# Mutating an antibody Fv against a tyrosine–tRNA ligase domain

The target is the S4 RNA-binding domain of tyrosine–tRNA ligase from Bartonella quintana.

Target sequence: AGLLALLVQAGLAKSNSEARRHIQGGGIRVNDQIIEDETCLILEEDINAQGIIKLSFGKKKHVLIKPL

Starting Fv, with VH and VL each numbered sequentially: VH: QITLKESGPTLVKPTQTLTLTCTVSGFSLTEYNVHWIRQPPGKALEWLGVILHTDRKYYNAAFMSRLTITKDNSKNQVVLTMNNMDPVDTATYYCARDLDIDTYFDYWGQGTLVTVSS VL: DIQMTQSPSSLSASVGDRVTITCKASQDIEIMLAWYQQKPGKAPKLLIYDASTRHTGVPDRFSGSGYGTDFTFTISSLQPEDIATYFCQQSFHNPLTFGQGTKLEIK

Here is the predicted structure of the unmutated complex.
Amino acid sequence: AGLLALLVQAGLAKSNSEARRHIQGGGIRVNDQIIEDETCLILEEDINAQGIIKLSFGKKKHVLIKPL
Amino acid sequence: QITLKESGPTLVKPTQTLTLTCTVSGFSLTEYNVHWIRQPPGKALEWLGVILHTDRKYYNAAFMSRLTITKDNSKNQVVLTMNNMDPVDTATYYCARDLDIDTYFDYWGQGTLVTVSS
Amino acid sequence: DIQMTQSPSSLSASVGDRVTITCKASQDIEIMLAWYQQKPGKAPKLLIYDASTRHTGVPDRFSGSGYGTDFTFTISSLQPEDIATYFCQQSFHNPLTFGQGTKLEIK
């Protein structure tokens, strides 16, 4: 899935445009790694040992995603 | 206590290069982005560019050919260099921090007026 | 570039009056808009972000609303210390752009 769509679904952005701004500002982490590529795809290998993906905006906003 | 302070020359001659330093305190340049914004006397603010906590930079296209922003994280300094100054570049120059890595500016320096004249 | 147009350019009002300033964006910026207060010789102070969220420490009399291209900033009961110029700013697209400002004076 595309990172922009996941950020919107997770509530870390209200739209793809806002999500893009968050990435461009260096505010987005996936599993604590900063993502600078707004075209990033989230793949099965991004699922951690607990079966989740951690999304972060800034220092304080974090959401855990549990894929089906 | 979060502060930003601009320093550098207040008078430059046309064609000279302006160098301004923003010294920050109370936050890390590895965690927050710093922008440069200027305000010509009596006119609207103009965004010049940003250096991200990741060292990535974005510049306003109107200034991109003569503008460079750099930083030294260990010295808490962000440096603006602007080549080929012209009297229309006379303005108060601010550095500002964005709000929690969002593009709204919660802390600003006091600003420094740079006059460009013969 | 996204143009931000404020109206009115200047405004005179009495203490206690409700003051309204508008900002129009040349294209849809969703809610990605801030309002700043700037007093003479001072840097701008952030009042409102995301169109309607008050920044920490900003009095309740300051509010904002809007979506898309049309935004409104309101001071519900003008105080003497509110003499300033007020600016909007879009954060939707680089370059970030500001309105030309509204100079607010007390009668």
């Amino acid at each position: 899935a595309g990172l922009l769509a996941l950020l919107v679904q997770a509530g870390l952005a209200k739209s793809n445009s806002e999500a893009r701004r968050h990435i461009q500002g260096g505010g987005i982490r996936v599993n604590d790694q900063i993502i600078e590529d707004e075209t990033c795809l989230i793949l099965e290998e991004d699922i951690n040992a607990q079966g989740i993906i951690k999304l972060s905006f800034g220092k304080k906003k974090h959401v855990l995603i549990k894929p089906l | 206590q979060i502060t930003l302070k601009e320093s550098g020359p207040t008078l430059v001659k046309p064609t000279q290069t302006l160098t301004l330093t923003c010294t920050v305190s109370g936050f890390s340049l590895t965690e927050y982005n710093v922008h440069w914004i200027r305000q010509p006397p009596g006119k609207a603010l103009e965004w010049l560019g940003v250096i991200l906590h990741t060292d990535r930079k974005y510049y306003n296209a109107a200034f991109m050919s003569r503008l460079t922003i750099t930083k030294d994280n260990s010295k808490n300094q962000v440096v603006l260099t602007m080549n080929n100054m012209d009297p229309v570049d006379t303005a108060t120059y601010y550095c500002a921090r964005d709000l929690d890595i969002d593009t709204y500016f919660d802390y600003w320096g006091q600003g420094t007026l740079v006059t460009v004249s013969s | 570039d996204i143009q931000m147009t404020q109206s009115p350019s200047s405004l005179s009002a009495s203490v206690g009056d409700r003051v309204t300033i508008t900002c129009k964006a040349s294209q849809d910026i969703e809610i990605m808009l801030a309002w700043y207060q700037q007093k003479p010789g001072k840097a701008p102070k952030l009042l409102i972000y995301d169109a309607s969220t008050r920044h920490t420490g900003v009095p309740d009399r300051f509010s904002g609303s809007g979506y898309g291209t049309d935004f409104t900033f309101t001071i519900s009961s003008l105080q003497p210390e509110d003499i300033a110029t007020y600016f909007c700013q879009q954060s939707f697209h680089n370059p970030l752009t500001f309105g030309q400002g509204t100079k607010l004076e007390i009668k």

All complexes here are modeled, and the binding outcomes drawn from them are predictions, not measurements.

## CDR-H2 and target E36

Does VH T54Y raise binding?

Result: It doesn't; predicted binding falls sharply. In the parent sequence, the best design so far, this threonine rests against target I34 and hydrogen-bonds to target E36. Tyrosine may be too large to do the same, but the mutant cannot be placed reliably, so its contacts are unknown.

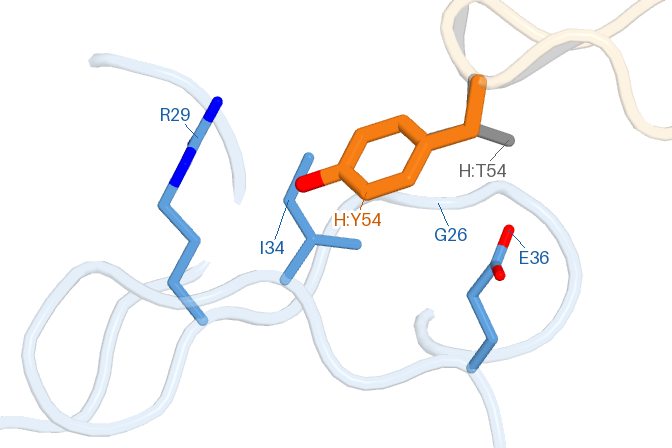
VH T54Y laid onto the parent's pose, with the old side chain gray, the new one orange and target G26, R29, I34 and E36 blue. Throughout, dashed lines are the polar contacts of just the one model drawn; the discussion ignores those that don't recur across predictions.

If only mutants that improve binding are kept, does VH R56Y qualify?

Result: It doesn't; modeled binding is far weaker. The arginine hydrogen-bonds to the backbone of target E36. The mutant's binding geometry is uncertain, but a rigid ring plausibly cannot replace such a long, flexible donor.

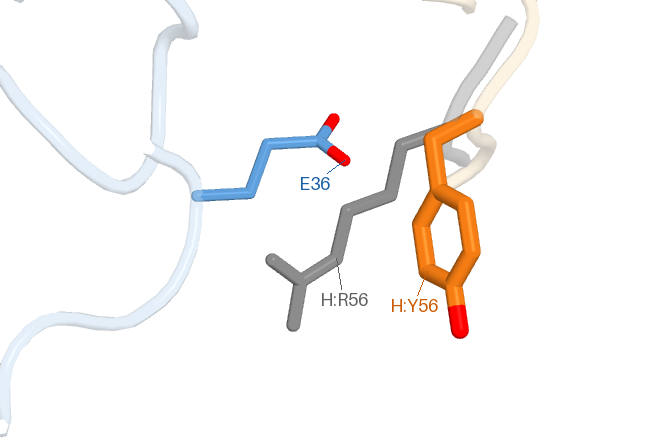
VH R56Y laid onto the parent's pose beside target E36.

## CDR-L3 and CDR-H3 along the target helix

Does VL S91A make the Fv bind better?

Result: No, predicted binding stays about the same. This residue hydrogen-bonds to target R21 through its own backbone, and alanine keeps that bond. The serine hydroxyl appears dispensable.

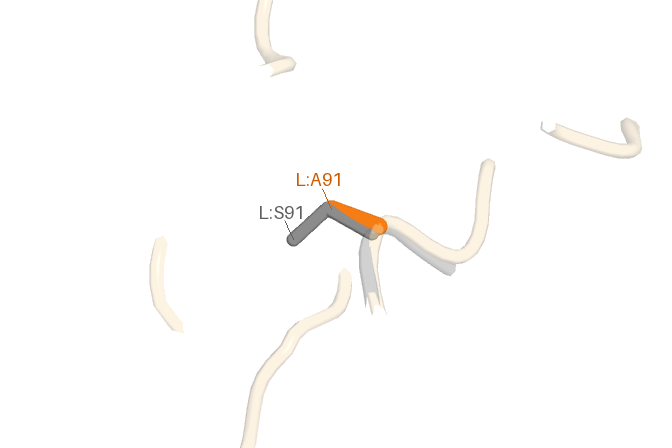
VL S91A, with no target residue near enough to draw.

Can VH D102S raise binding?

Result: No, computed binding is flat. Aspartate lies against target F57, whereas serine finds no lasting partner. New contacts elsewhere may compensate: VH E31 and VH T103 settle against target K59 and R21, respectively, and VL E30 hydrogen-bonds to target S17.

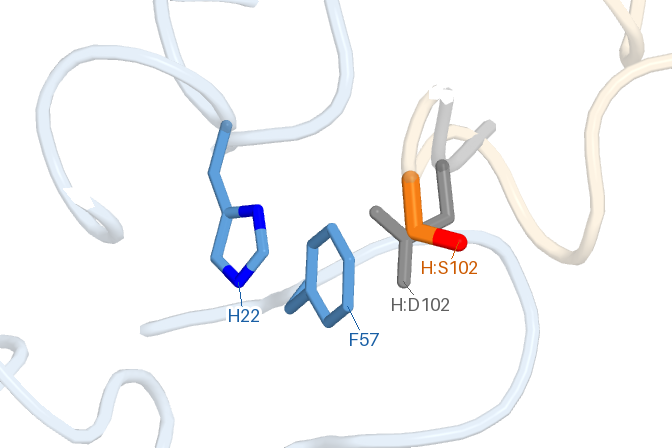
VH D102S near target H22 and F57.

Does VL F92M qualify as an improvement?

Result: It doesn't; predicted binding holds level. The phenylalanine sits against target S17, which methionine only grazes, so that packing seems to contribute little.

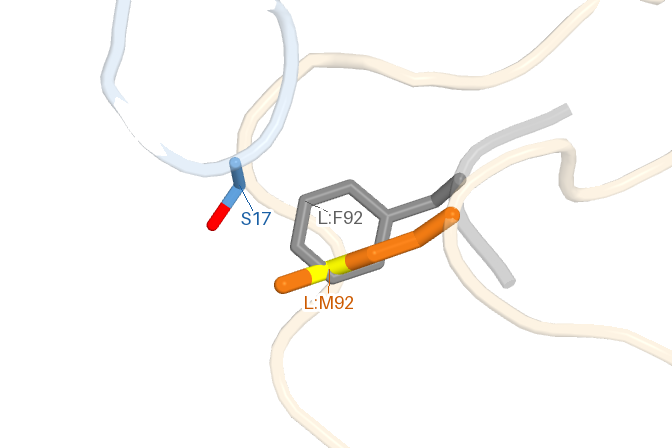
VL F92M beside target S17.

Does the Fv bind better with VH T103L?

Result: No, it is predicted to bind worse. Threonine only brushes target R21, and the leucine mutant yields no dependable model of the complex. So light a contact does not explain the loss.

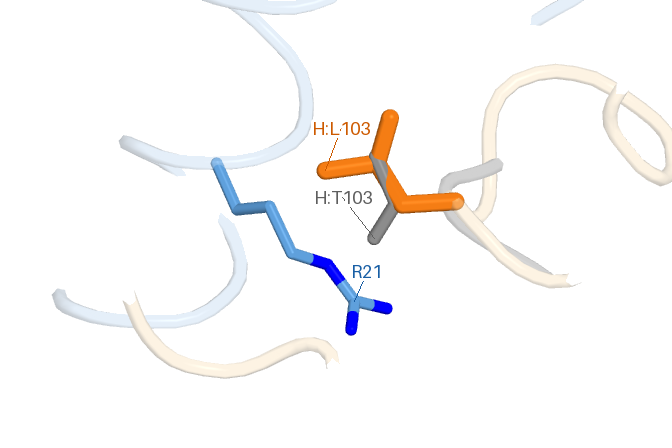
VH T103L beside target R21.

## CDR-L1 and target K14 to E18

Does VL E30H strengthen binding?

Result: It doesn't; modeled binding drops steeply. Glutamate accepts a hydrogen bond from target S15, just ahead of the helix. Histidine may lack the charge or geometry for this site, though the mutant's placement is too uncertain to tell.

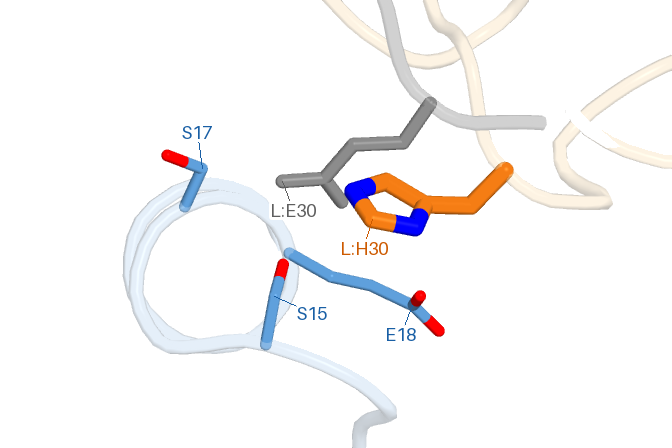
VL E30H near target S15, S17 and E18.

Does VL I31E earn a place in the sequence?

Result: It does; predicted binding goes up. Isoleucine merely leans on target K14, while glutamate forms a salt bridge with it, and neighboring VL E30 gains a hydrogen bond to target S17. These gains apparently outweigh bringing a negative charge close to target E18. The mutant replaces the starting Fv as the parent sequence.

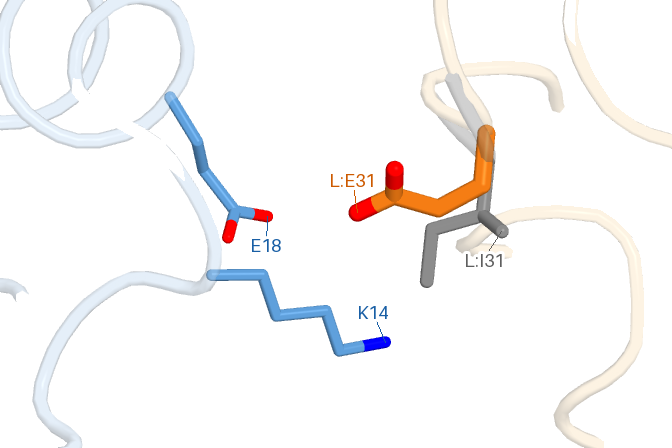
VL I31E with target K14 and E18.

Does VL E30D make this parent bind better?

Result: No, it binds worse in the model. Glutamate hydrogen-bonds to target S15 and S17, while aspartate, one methylene shorter, scarcely reaches S15. Because the charge is unchanged, reach is the likely issue.

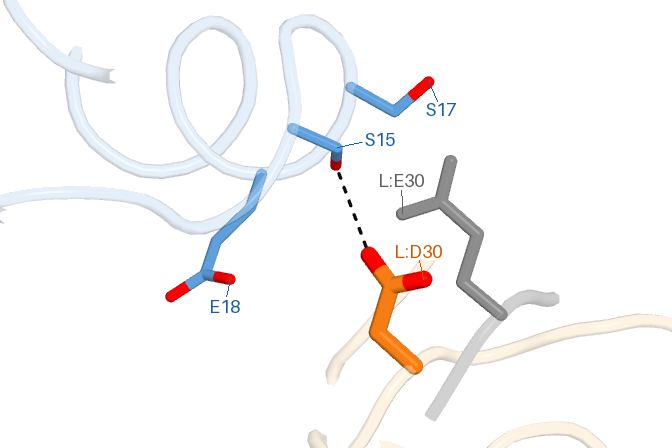
VL E30D near target S15, S17 and E18.

## The VH loops, target Q24 to G27 and F57 to K59

Does VH I101Y, in CDR-H3, raise binding?

Result: It does, according to the prediction. Isoleucine lies against target G27, and tyrosine covers both G27 and G58. Glycines leave the backbone exposed, which probably suits a flat ring.

Nearby, VH D102 trades its contact with target F57 for a hydrogen bond to target H22. VH T54 also gains packing against target E36, as does VH T103 against target R21. The parent sequence now carries VL I31E and VH I101Y.

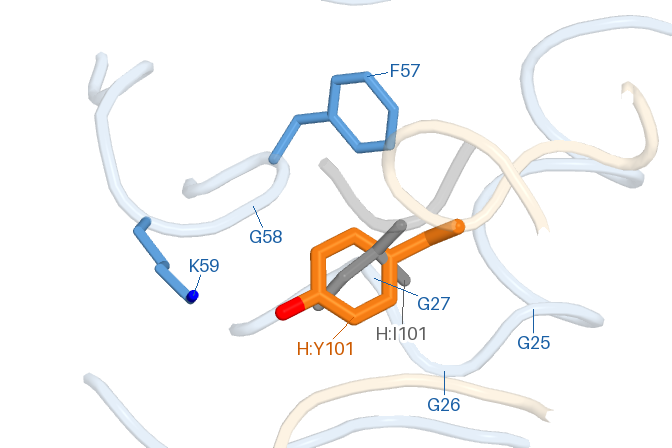
VH I101Y among target G25, G26, G27, F57, G58 and K59.

If a mutation must improve binding to stay, does VH Y58N in CDR-H2 qualify?

Result: It doesn't; computed binding is about the same. Tyrosine rests on target Q24, and the smaller asparagine hardly meets it. The ring seems to add little in this parent.

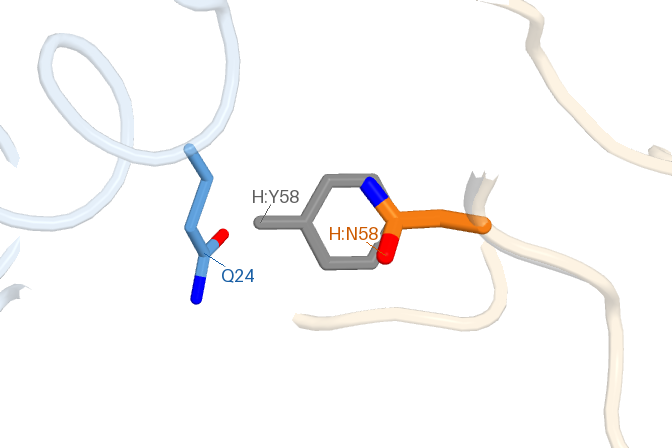
VH Y58N beside target Q24.

Does VH E31D, in CDR-H1, help the Fv bind?

Result: No, predicted binding hardly moves. Both acids lie against target K59 and form a salt bridge with it. Shortening is tolerated here, unlike at VL E30, perhaps because a flexible lysine can follow the charge.

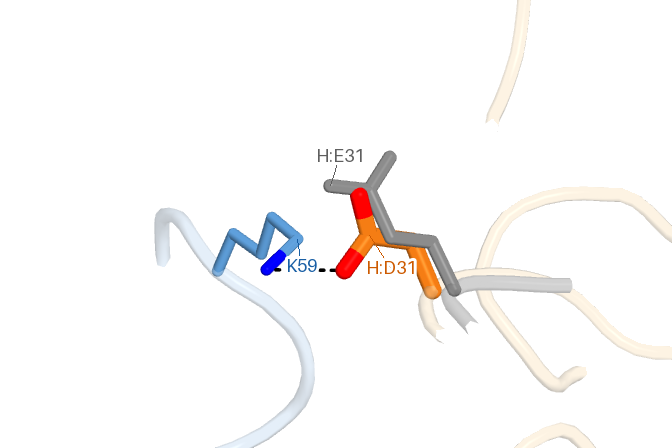
VH E31D beside target K59.

Does the neighboring mutation VH Y32W increase binding?

Result: It doesn't; modeled binding is flat. Tyrosine hydrogen-bonds to target K59, whereas tryptophan makes only glancing contact. That bond may matter little while VH E31 pairs with the same lysine.

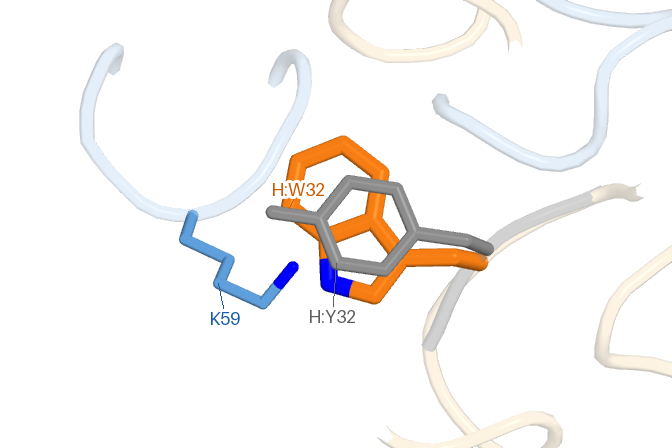
VH Y32W beside target K59.

## The loops around target E18 and R21

Does VL M32K, in CDR-L1, make the cut?

Result: It doesn't; predicted binding is far weaker. Methionine lies across target E18 and R21, and lysine exchanges that packing for a salt bridge to E18. The hydrogen bonds from VH D102 to target H22 and from VL E30 to target S17 disappear, as does the packing of VH T103 against target R21.

New contacts of VH H53 with target I34 and VL F92 with target R21 do not make up the difference. A positive charge so near the target's arginine may unsettle a patch better served by a nonpolar side chain.

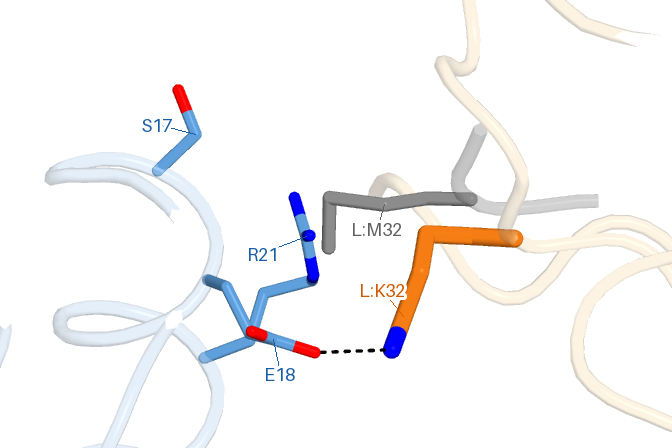
VL M32K near target S17, E18 and R21.

Does VH T103F, in CDR-H3, make the Fv bind better?

Result: Yes, computed binding goes up. In this parent, threonine sits against target R21, and phenylalanine keeps that contact while extending to target G25. VH Y58 gains a hydrogen bond to the backbone of target Q24, and VH Y101 and VH D102 add packing against target G26 and R21, respectively.

A flat ring may fit against arginine and glycine better than branched leucine does, although leucine was tried in an earlier parent. VH T103F joins the parent sequence.

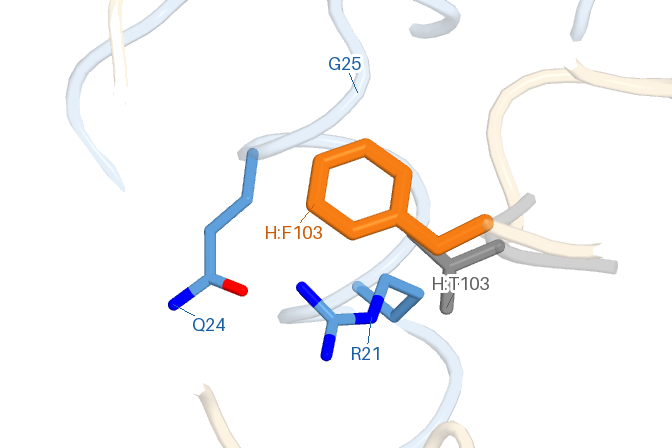
VH T103F with target R21, Q24 and G25.

Does VL H93D, in CDR-L3, raise binding?

Result: It doesn't; predicted binding is essentially unchanged. Histidine and aspartate both just skim target R21. The opposite charge forms no salt bridge, presumably because it is poorly placed for one.

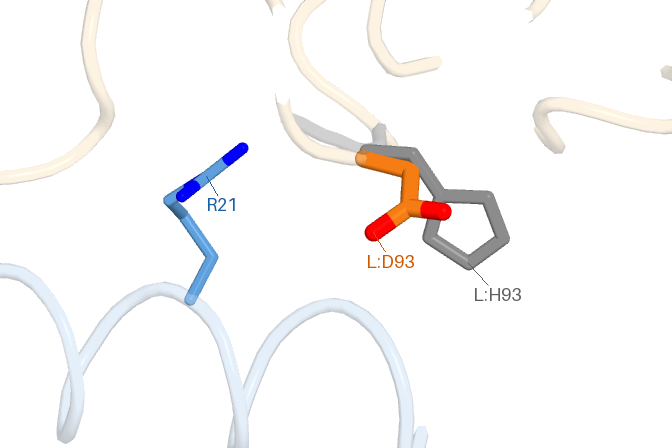
VL H93D beside target R21.

## The whole interface

The best design carries VL I31E, VH I101Y and VH T103F. It is predicted to bind far better than the starting Fv, and its interface is modeled with moderate confidence.

Final sequence: VH: QITLKESGPTLVKPTQTLTLTCTVSGFSLTEYNVHWIRQPPGKALEWLGVILHTDRKYYNAAFMSRLTITKDNSKNQVVLTMNNMDPVDTATYYCARDLDYDFYFDYWGQGTLVTVSS VL: DIQMTQSPSSLSASVGDRVTITCKASQDIEEMLAWYQQKPGKAPKLLIYDASTRHTGVPDRFSGSGYGTDFTFTISSLQPEDIATYFCQQSFHNPLTFGQGTKLEIK

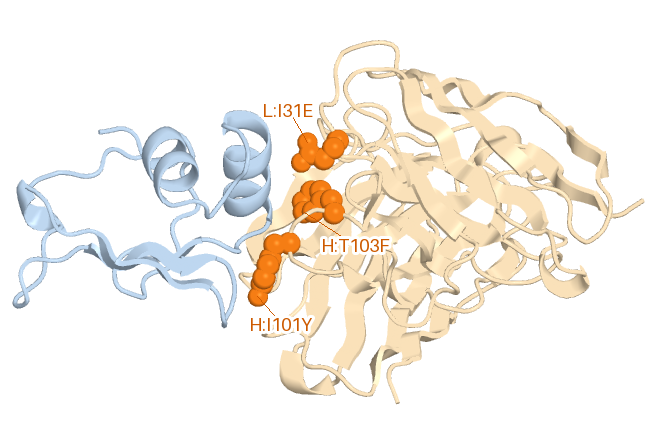
The final complex, with the target pale blue, the Fv pale orange and the side chains that differ from the start as orange spheres.

The predictions favor aromatic rings in CDR-H3. In the final model, VH Y101 spreads over target G25 to G27, F57 and G58, while VH F103 covers target R21 and G25. In CDR-L1, they favor glutamate at VL 30 to reach target S15 and S17, glutamate at VL 31 to pair with target K14, and nonpolar methionine at VL 32 against the helix. In CDR-H2, they favor keeping the small, polar VH T54 and the long donor VH R56 at target E36.

VH 31, 32, 58 and 102 and VL 91 to 93 each tolerate the one substitution tried, with no predicted gain. The models argue against tyrosine at VH 54 or 56, leucine at VH 103, histidine or the shorter aspartate at VL 30, and lysine at VL 32, where a new salt bridge comes at the cost of packing and nearby hydrogen bonds.